The site on this pentapeptide repeat-containing protein from Pseudolysobacter antarcticus posed a problem of mixed chemistry. Much of it consisted of loops, where aromatic rings lay among charged side chains and exposed backbone. A binder had to cover the rings while giving partners to any polar groups it shut off from water.

The target sequence: MGQRHLEGQGHDFRAPELGAEVPGSGTKKPRKHVIEIRDDLGEVLCKIRVADLASGLAGADMQGVFGYSAQLQGQNMSGAEMYWAHLTGADLSFAILTGADMRGAFLNDAICRHANFRSANLGRDNLGGRTSILGTDFTDAVLNGAILDGAVFDDRTIFPKGYHPKSHGLIHFNELASTEAIAKAHKRKK

The starting design, a three-helix minibinder of 64 residues: RRKKQLKEMKAEFRFKLSMLEDFGSPEEKKEYVKKQLELAKDRDYTDKEMKLIIKALEEVLEEL

Predicted structure:
């Protein structure tokens, strides 16, 4: 069987639906077409409704999508609504994510080589929750203008040359408060 | 593969819930998971993938 190469969810609490504003892009146009999202074995995971096929997933509603090991190489996801998207192990190589809302997403072990994140928001969600980029490969990715404040990375995460995570407000997994409890939750195997 | 994927999905939710500095109560954590369930049920997943996602979220919800 095929091998996984594989693969990003004190303060006042606010319920996600109250503070989770989905950008209005694309909601006014009929979404009469579908794009199938497939995993690394070629199996369909889900169908995403889009306004037209030429624009790919641009502006698409992908909020909370479960795209575990999703094959999204080269896909146009500019301005997509990817709030809380689960893209662990996804292949996002060469994807266009310019301006995408990726707050609180999981990108653990995702391959993001040459992906364009210009102006994408990978910051905290409306509950203060962090985006996770543990083991994510950003080799030659464009992170200019992307918000990654509060995102959590580890020693396996690969950043583009010259990118300094702590100067952009990212936090190393080992430096989180209650790091031991979080590490156990992440590594818990039964 | 599905058994491993289920474990990974649950681990990710547990990890997320542990990292949320603004989650103050079990009720708030439950609402987060319930919203994830609502989003999943409203998306056009295959039956196979939907069953996996729902099982993961419901099991995490029961832990809260």
């Amino acid at each position: 069987m095929g091998q996984r190469h594989l693969e990003g969810q004190g303060h006042d609490f606010r319920a996600p639906e109250l503070g989770a504003e989905v950008p209005g892009s694309g909601t006014k146009k009929p979404r009469k077409h579908v794009i199938e999202i497939r995993d690394d074995l070629g199996e369909v995971l889900c169908k995403i409704r889009v306004a037209d096929l030429a624009s790919g997933l641009a502006g698409a509603d992908m909020q909370g999508v479960f795209g575990y090991s999703a094959q999204l190489q080269g896909q146009n996801m500019s301005g997509a609504e990817m709030y809380w998207a689960h893209l662990t192990g996804a292949d996002l190589s060469f994807a266009i994510l310019t301006g995408a809302d990726m707050r609180g997403a999981f990108l653990n072990d995702a391959i993001c080589r040459h992906a364009n994140f210009r102006s994408a928001n990978l910051g905290r969600d409306n509950l203060g929750g962090r985006t996770s980029i543990l083991g994510t490969d950003f080799t030659d990715a464009v992170l200019n203008g992307a918000i990654l404040d509060g995102a959590v990375f580890d020693d396996r995460t690969i950043f583009p040359k010259g990118y300094h995570p702590k100067s952009h407000g990212l936090i190393h997994f080992n430096e989180l408060a209650s790091t031991e409890a979080i590490a156990k939750a992440h590594k818990r195997k039964k | 593969r599905r058994k491993k994927q289920l474990k990974e999905m649950k681990a990710e939710f547990r990890f997320k819930l542990s990292m949320l500095e603004d989650f103050g109560s079990p009720e708030e954590k439950k609402e987060y998971v319930k919203k994830q369930l609502e989003l999943a049920k409203d998306r056009d997943y295959t039956d196979k993938e939907m069953k996996l996602i729902i099982k993961a979220l419901e099991e995490v919800l029961e832990e809260l």

All structures and binding outcomes here were computed, and none was measured. Each step altered the parent, the best binder up to that point.

The first step, K16R, scored level with the parent. In helix 1, lysine had formed a salt bridge with target D125. Arginine kept the contacts with target F106 and the G104 backbone, but traded that bridge for hydrogen bonds to H86 and the A85 backbone. The exchange apparently balanced out, and lysine stayed.

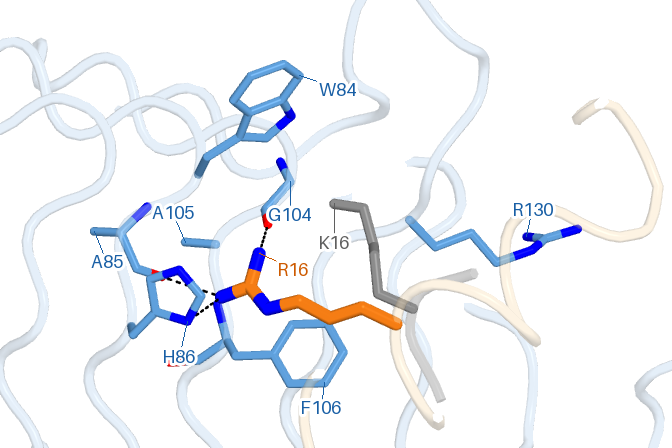
K16R is shown near target W84, H86, G104 and F106, with the old side chain gray, the new one orange and target residues blue. Only one of the repeated predictions is pictured each time, with dashes for its possible hydrogen bonds; the text counts only contacts that most of the models share.

K35E made no appreciable predicted difference and was not kept. This helix 2 residue still lay against target W84, with target F13 replacing P16 as its other neighbor, while binder K48 lost its salt bridge to target E43. Neither residue at position 35 formed a bridge to the target, which may explain why reversing the charge mattered little.

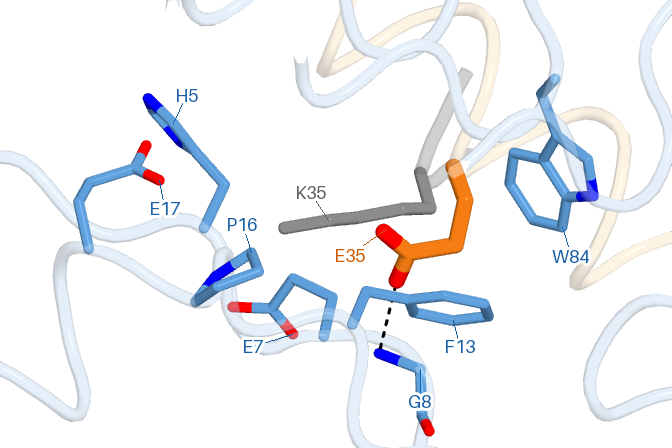
K35E is shown beside target F13, P16 and W84.

R1H also scored about the same, so arginine remained. It had only grazed target L41, and histidine found no lasting partner. The binder shifted and its K48 bridge to target E43 disappeared, again without evident cost.

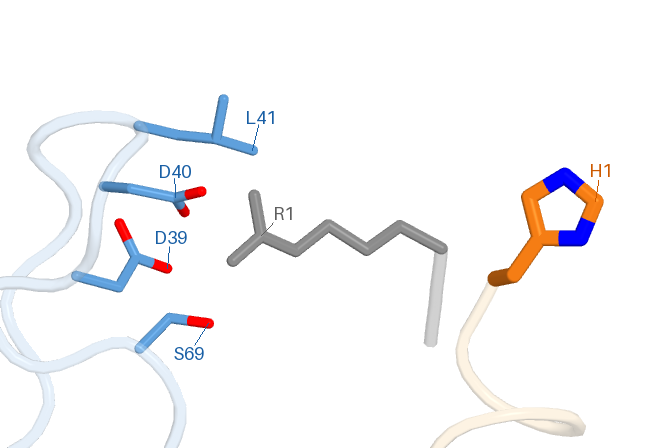
R1H is shown near target D39, D40 and L41.

R14Y+Y45W produced a large predicted loss and was discarded. Position 14 had no stable target contact either way. Binder Y45, in the loop after helix 2, had rested on target C46 and F66 and hydrogen-bonded to the F66 backbone, whereas tryptophan merely brushed Q63. The binder moved, making some new contacts but pulling its F13, L39 and R43 off target F66, Q63 and I48, respectively. The indole probably did not fit the tyrosine's niche, although neither change was tested alone.

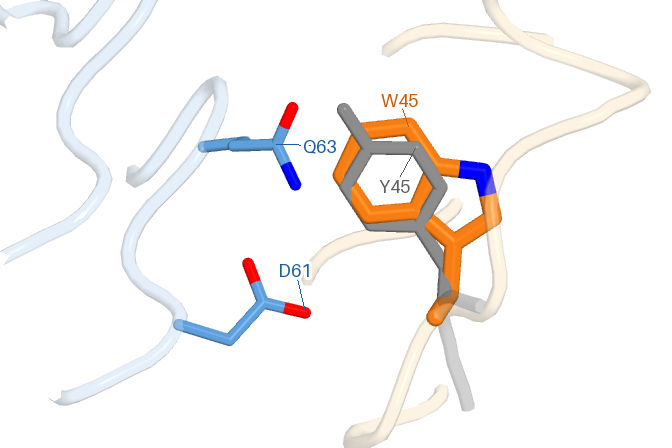
Y45W is shown near target D61 and Q63, with the old binder laid onto the new pose.

E12K+Y32R scored far below the parent and was dropped too. Lysine at position 12 still touched target T88 and F106 and reached Y68, but lacked glutamate's hydrogen bond to T88. Arginine at position 32 stayed on target W84, adding contact with L127 and a salt bridge to D125. The pose shifted, and binder L39 left target W84. Either change could have been responsible, and the new bridge was not enough to rescue the pair.

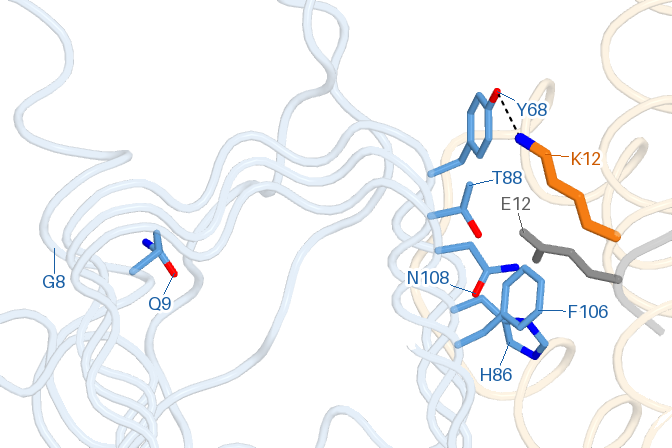
E12K is shown among target Y68, H86, T88 and F106.

E49V left the prediction essentially unchanged and was not retained. Both side chains leaned from helix 3 onto target L45, suggesting that this contact did not need the carboxylate.

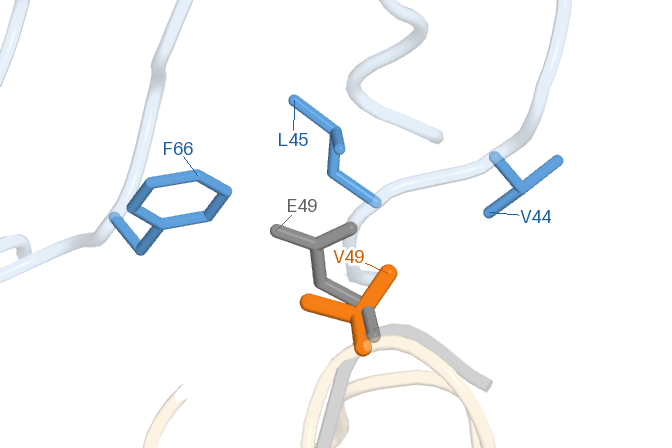
E49V is shown beside target V44, L45 and F66.

L39I+L57A gave a predicted gain and became the parent. Isoleucine at position 39 kept the contact with target Q63 but left W84, and alanine at position 57 gave up a glancing contact with target F66. As the binder resettled, its Y32 reached target F13, its A40 met target F66, and its K35 came off target W84. The benefit may have come from reseating helix 2, but it could not be assigned to either change.

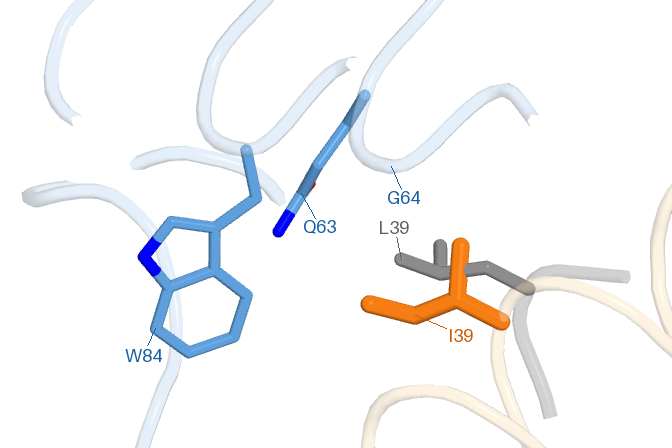
L39I is shown near target Q63, G64 and W84.

With Y32I, the design became a better predicted binder again, and the change was carried forward. Tyrosine had lain against target F13 and W84. Isoleucine touched target W84 and L127, and binder K16 now reached W84 as well. A compact, branched hydrocarbon plausibly fitted better beside the tryptophan and leucine than the long phenol had.

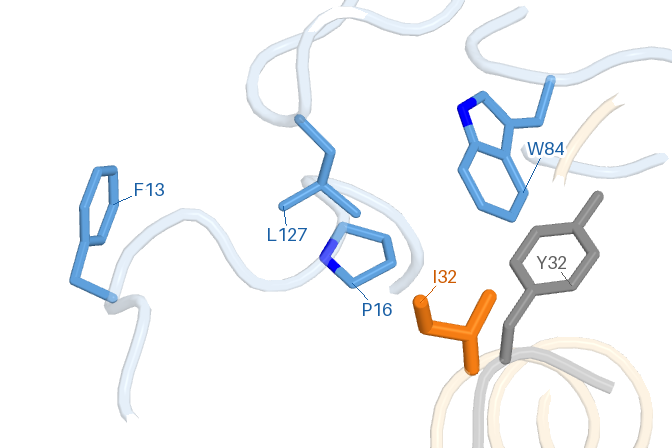
Y32I is shown with target F13, P16, W84 and L127.

F13G+I39V was a much poorer predicted binder and was rejected. Glycine removed the binder ring that had rested on target F66. Binder I39, which by now lay on target L18 and G19, gave way to a valine that only skimmed Q63, and binder R43 lost target V65. Both changes removed nonpolar surface, and glycine may also have loosened helix 1, so their shares remained unknown.

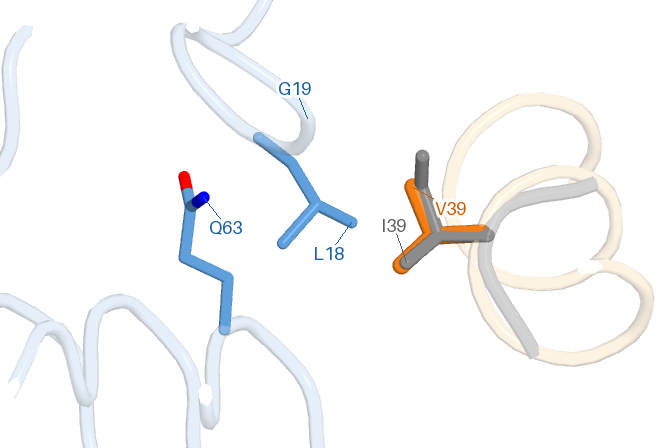
I39V is shown near target L18, G19 and Q63.

E12D scored below the parent, and glutamate stayed. In this parent it hydrogen-bonded to target Y68, H86 and T88. Aspartate kept the bonds to Y68 and T88 but missed H86, and binder R43 slipped off target V65. Since the charge was the same, the predicted loss suggested that reach mattered here, down to a single methylene.

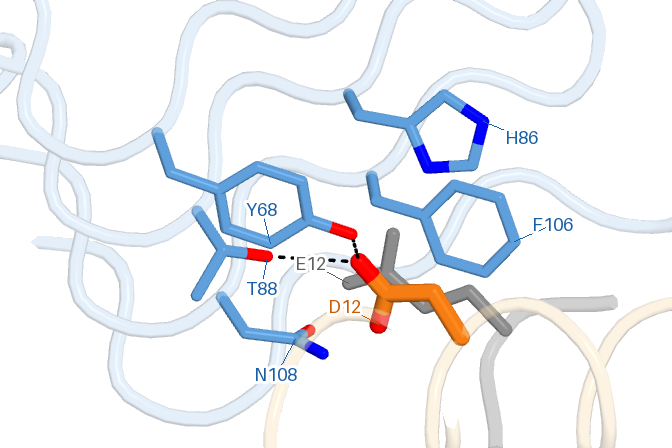
E12D is shown among target Y68, H86, T88 and F106.

F23Y+T46A scored above the parent and replaced it. Binder F23 had been at the fringe of target Q9, and tyrosine made no persistent contact. Alanine at position 46 lost threonine's contact with target V44 but preserved the main-chain hydrogen bond to L45, while binder R43 gained contact with target I48. The loop may have settled more comfortably, but the contacts did not clearly explain the gain or identify its source.

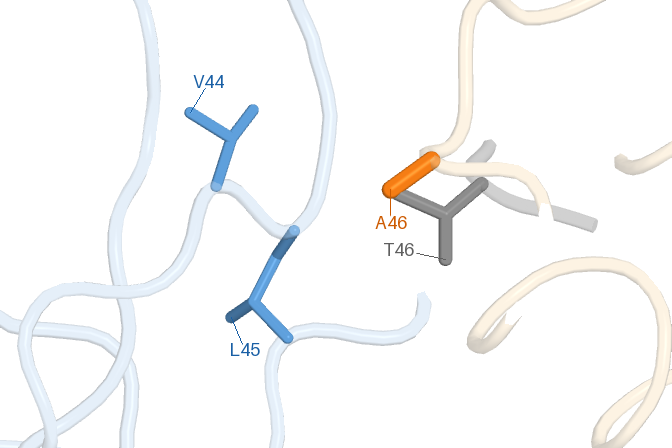
T46A is shown beside target V44 and L45.

M9L+I53Y brought a large predicted loss and was abandoned. In the parent, binder M9 had touched target Y68, and binder I53 had touched target F66. The variant could not be placed reliably on the target, so there were no new contacts to interpret. Crowding by the larger tyrosine was one possibility, and a poor fit of leucine was another.

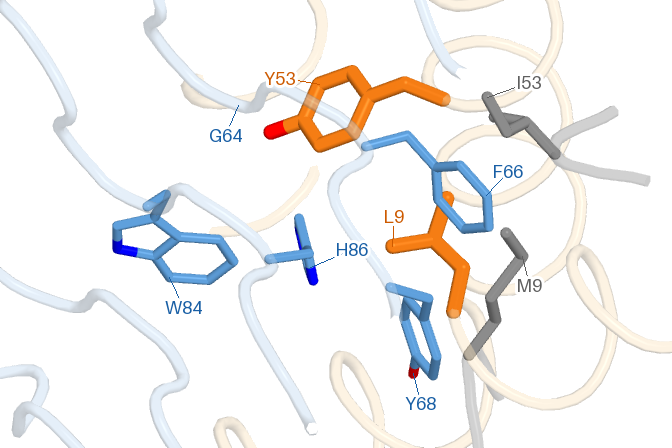
M9L+I53Y is shown with target F66, Y68, W84 and H86.

Q5L was neutral in the prediction and was not adopted. Leucine lay on target Y68 as glutamine had, suggesting that the amide was dispensable. The bridge from binder K48 to target E43 returned without apparent benefit.

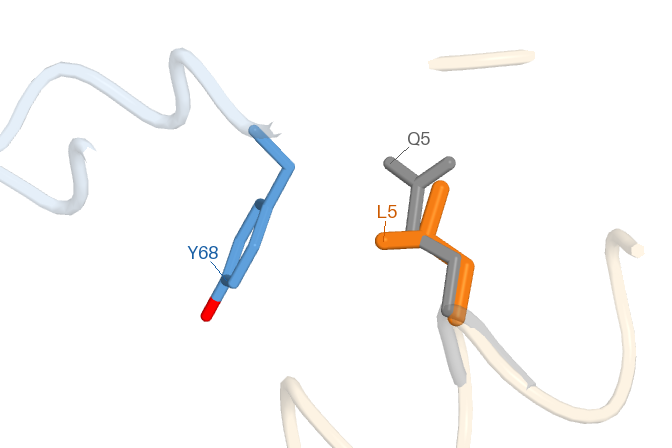
Q5L is shown beside target Y68.

Q5L+M9L scored far below the parent, which therefore stood. Both leucines touched target Y68, binder L9 added target F66, and the K48 bridge appeared again. Farther away, however, binder M19, I32 and K35 lost target R130, P16 and L18, respectively. Because Q5L alone had been neutral, this pointed to M9L, which had also been present in the pair with I53Y. Flexible, unbranched methionine may have let helix 1 sit in a way that leucine could not.

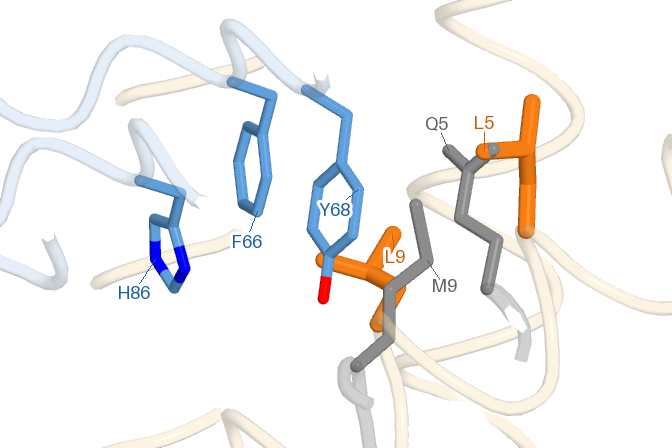
Q5L+M9L is shown near target F66, Y68 and H86.

F15W+L52M yielded neither a predicted gain nor a loss and was left behind. Tryptophan at position 15 kept the contact with target F106 and spread onto S132, V152, F173, I182 and H186. Position 52 had no stable target partner before or after, and the binder's K48 bridge re-formed. The contacts did not explain why the broader footprint brought no benefit.

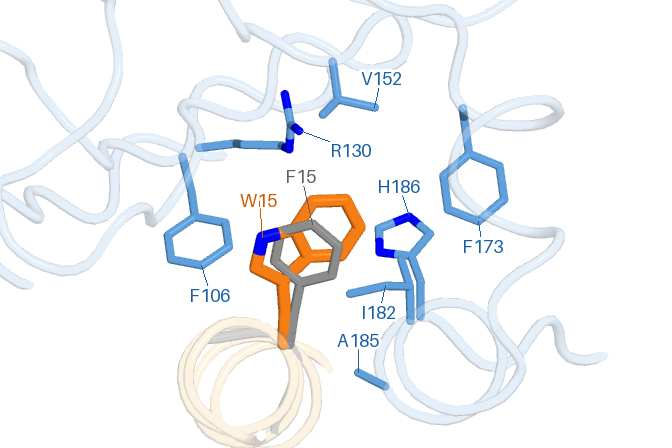
F15W is shown among target F106, V152, F173, I182 and H186.

M19Q scored on a par with the parent, so methionine was retained. It had lain along target G129 and R130. Glutamine left G129 but stayed against R130 and hydrogen-bonded to it, apparently an even trade of packing for a polar interaction.

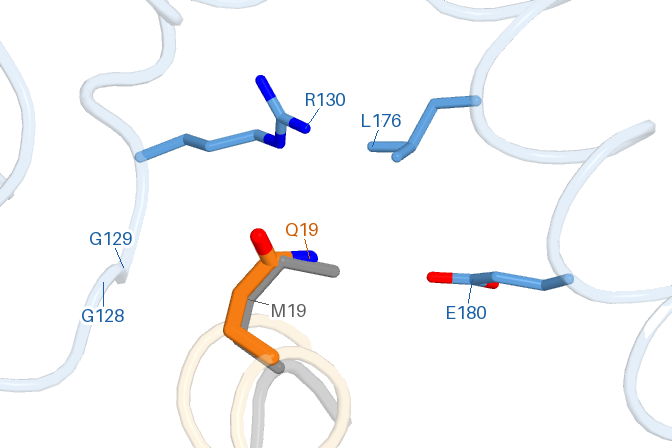
M19Q is shown near target G128, G129 and R130.

The best design overall carried F23Y+Y32I+L39I+T46A+L57A. It was a far better predicted binder than the start, with a confidently modelled interface.

Its sequence: RRKKQLKEMKAEFRFKLSMLEDYGSPEEKKEIVKKQLEIAKDRDYADKEMKLIIKAAEEVLEEL

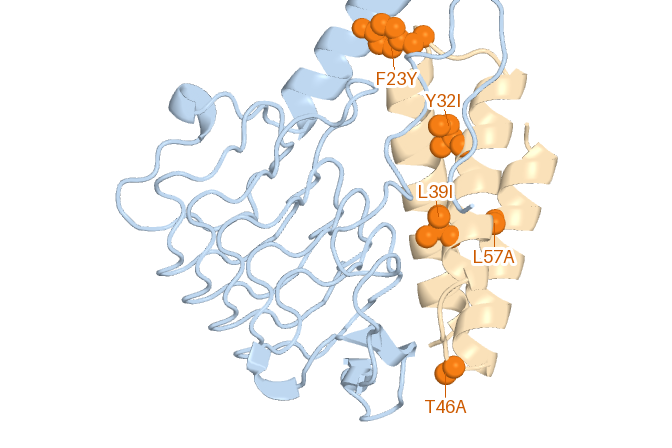
The whole final complex is shown with the target pale blue, the binder pale orange and the side chains that differ from the start as orange spheres.

Taken together, the predictions favored well-fitted nonpolar side chains around the target's rings, with polar groups long enough to reach their partners. On binder helix 1, that meant glutamate at position 12 for target Y68, H86 and T88, and methionine at position 9 against target Y68. On helix 2, it meant isoleucine at position 32 beside target W84. Evidence from paired changes also supported binder F13 and I53 against target F66, binder I39 near target L18, and alanine at positions 46 and 57. The loop after helix 2 appeared to be an anchor, with binder R43 bridging to target D61, binder Y45 engaging target F66, and its main chain pairing with target L45 and K47.

The predictions tolerated the substitutions tried at binder positions 1, 5, 15, 16, 19, 35, 49 and 52. They disfavored a shorter acid at 12 and leucine at 9. Less certainly, because these changes came only in pairs, they also disfavored lysine at 12, glycine at 13, arginine at 32, valine at 39, tryptophan at 45 and tyrosine at 53. An added salt bridge or a larger footprint did not guarantee a predicted gain, and the favored designs preserved the fit around target F66, Y68 and W84.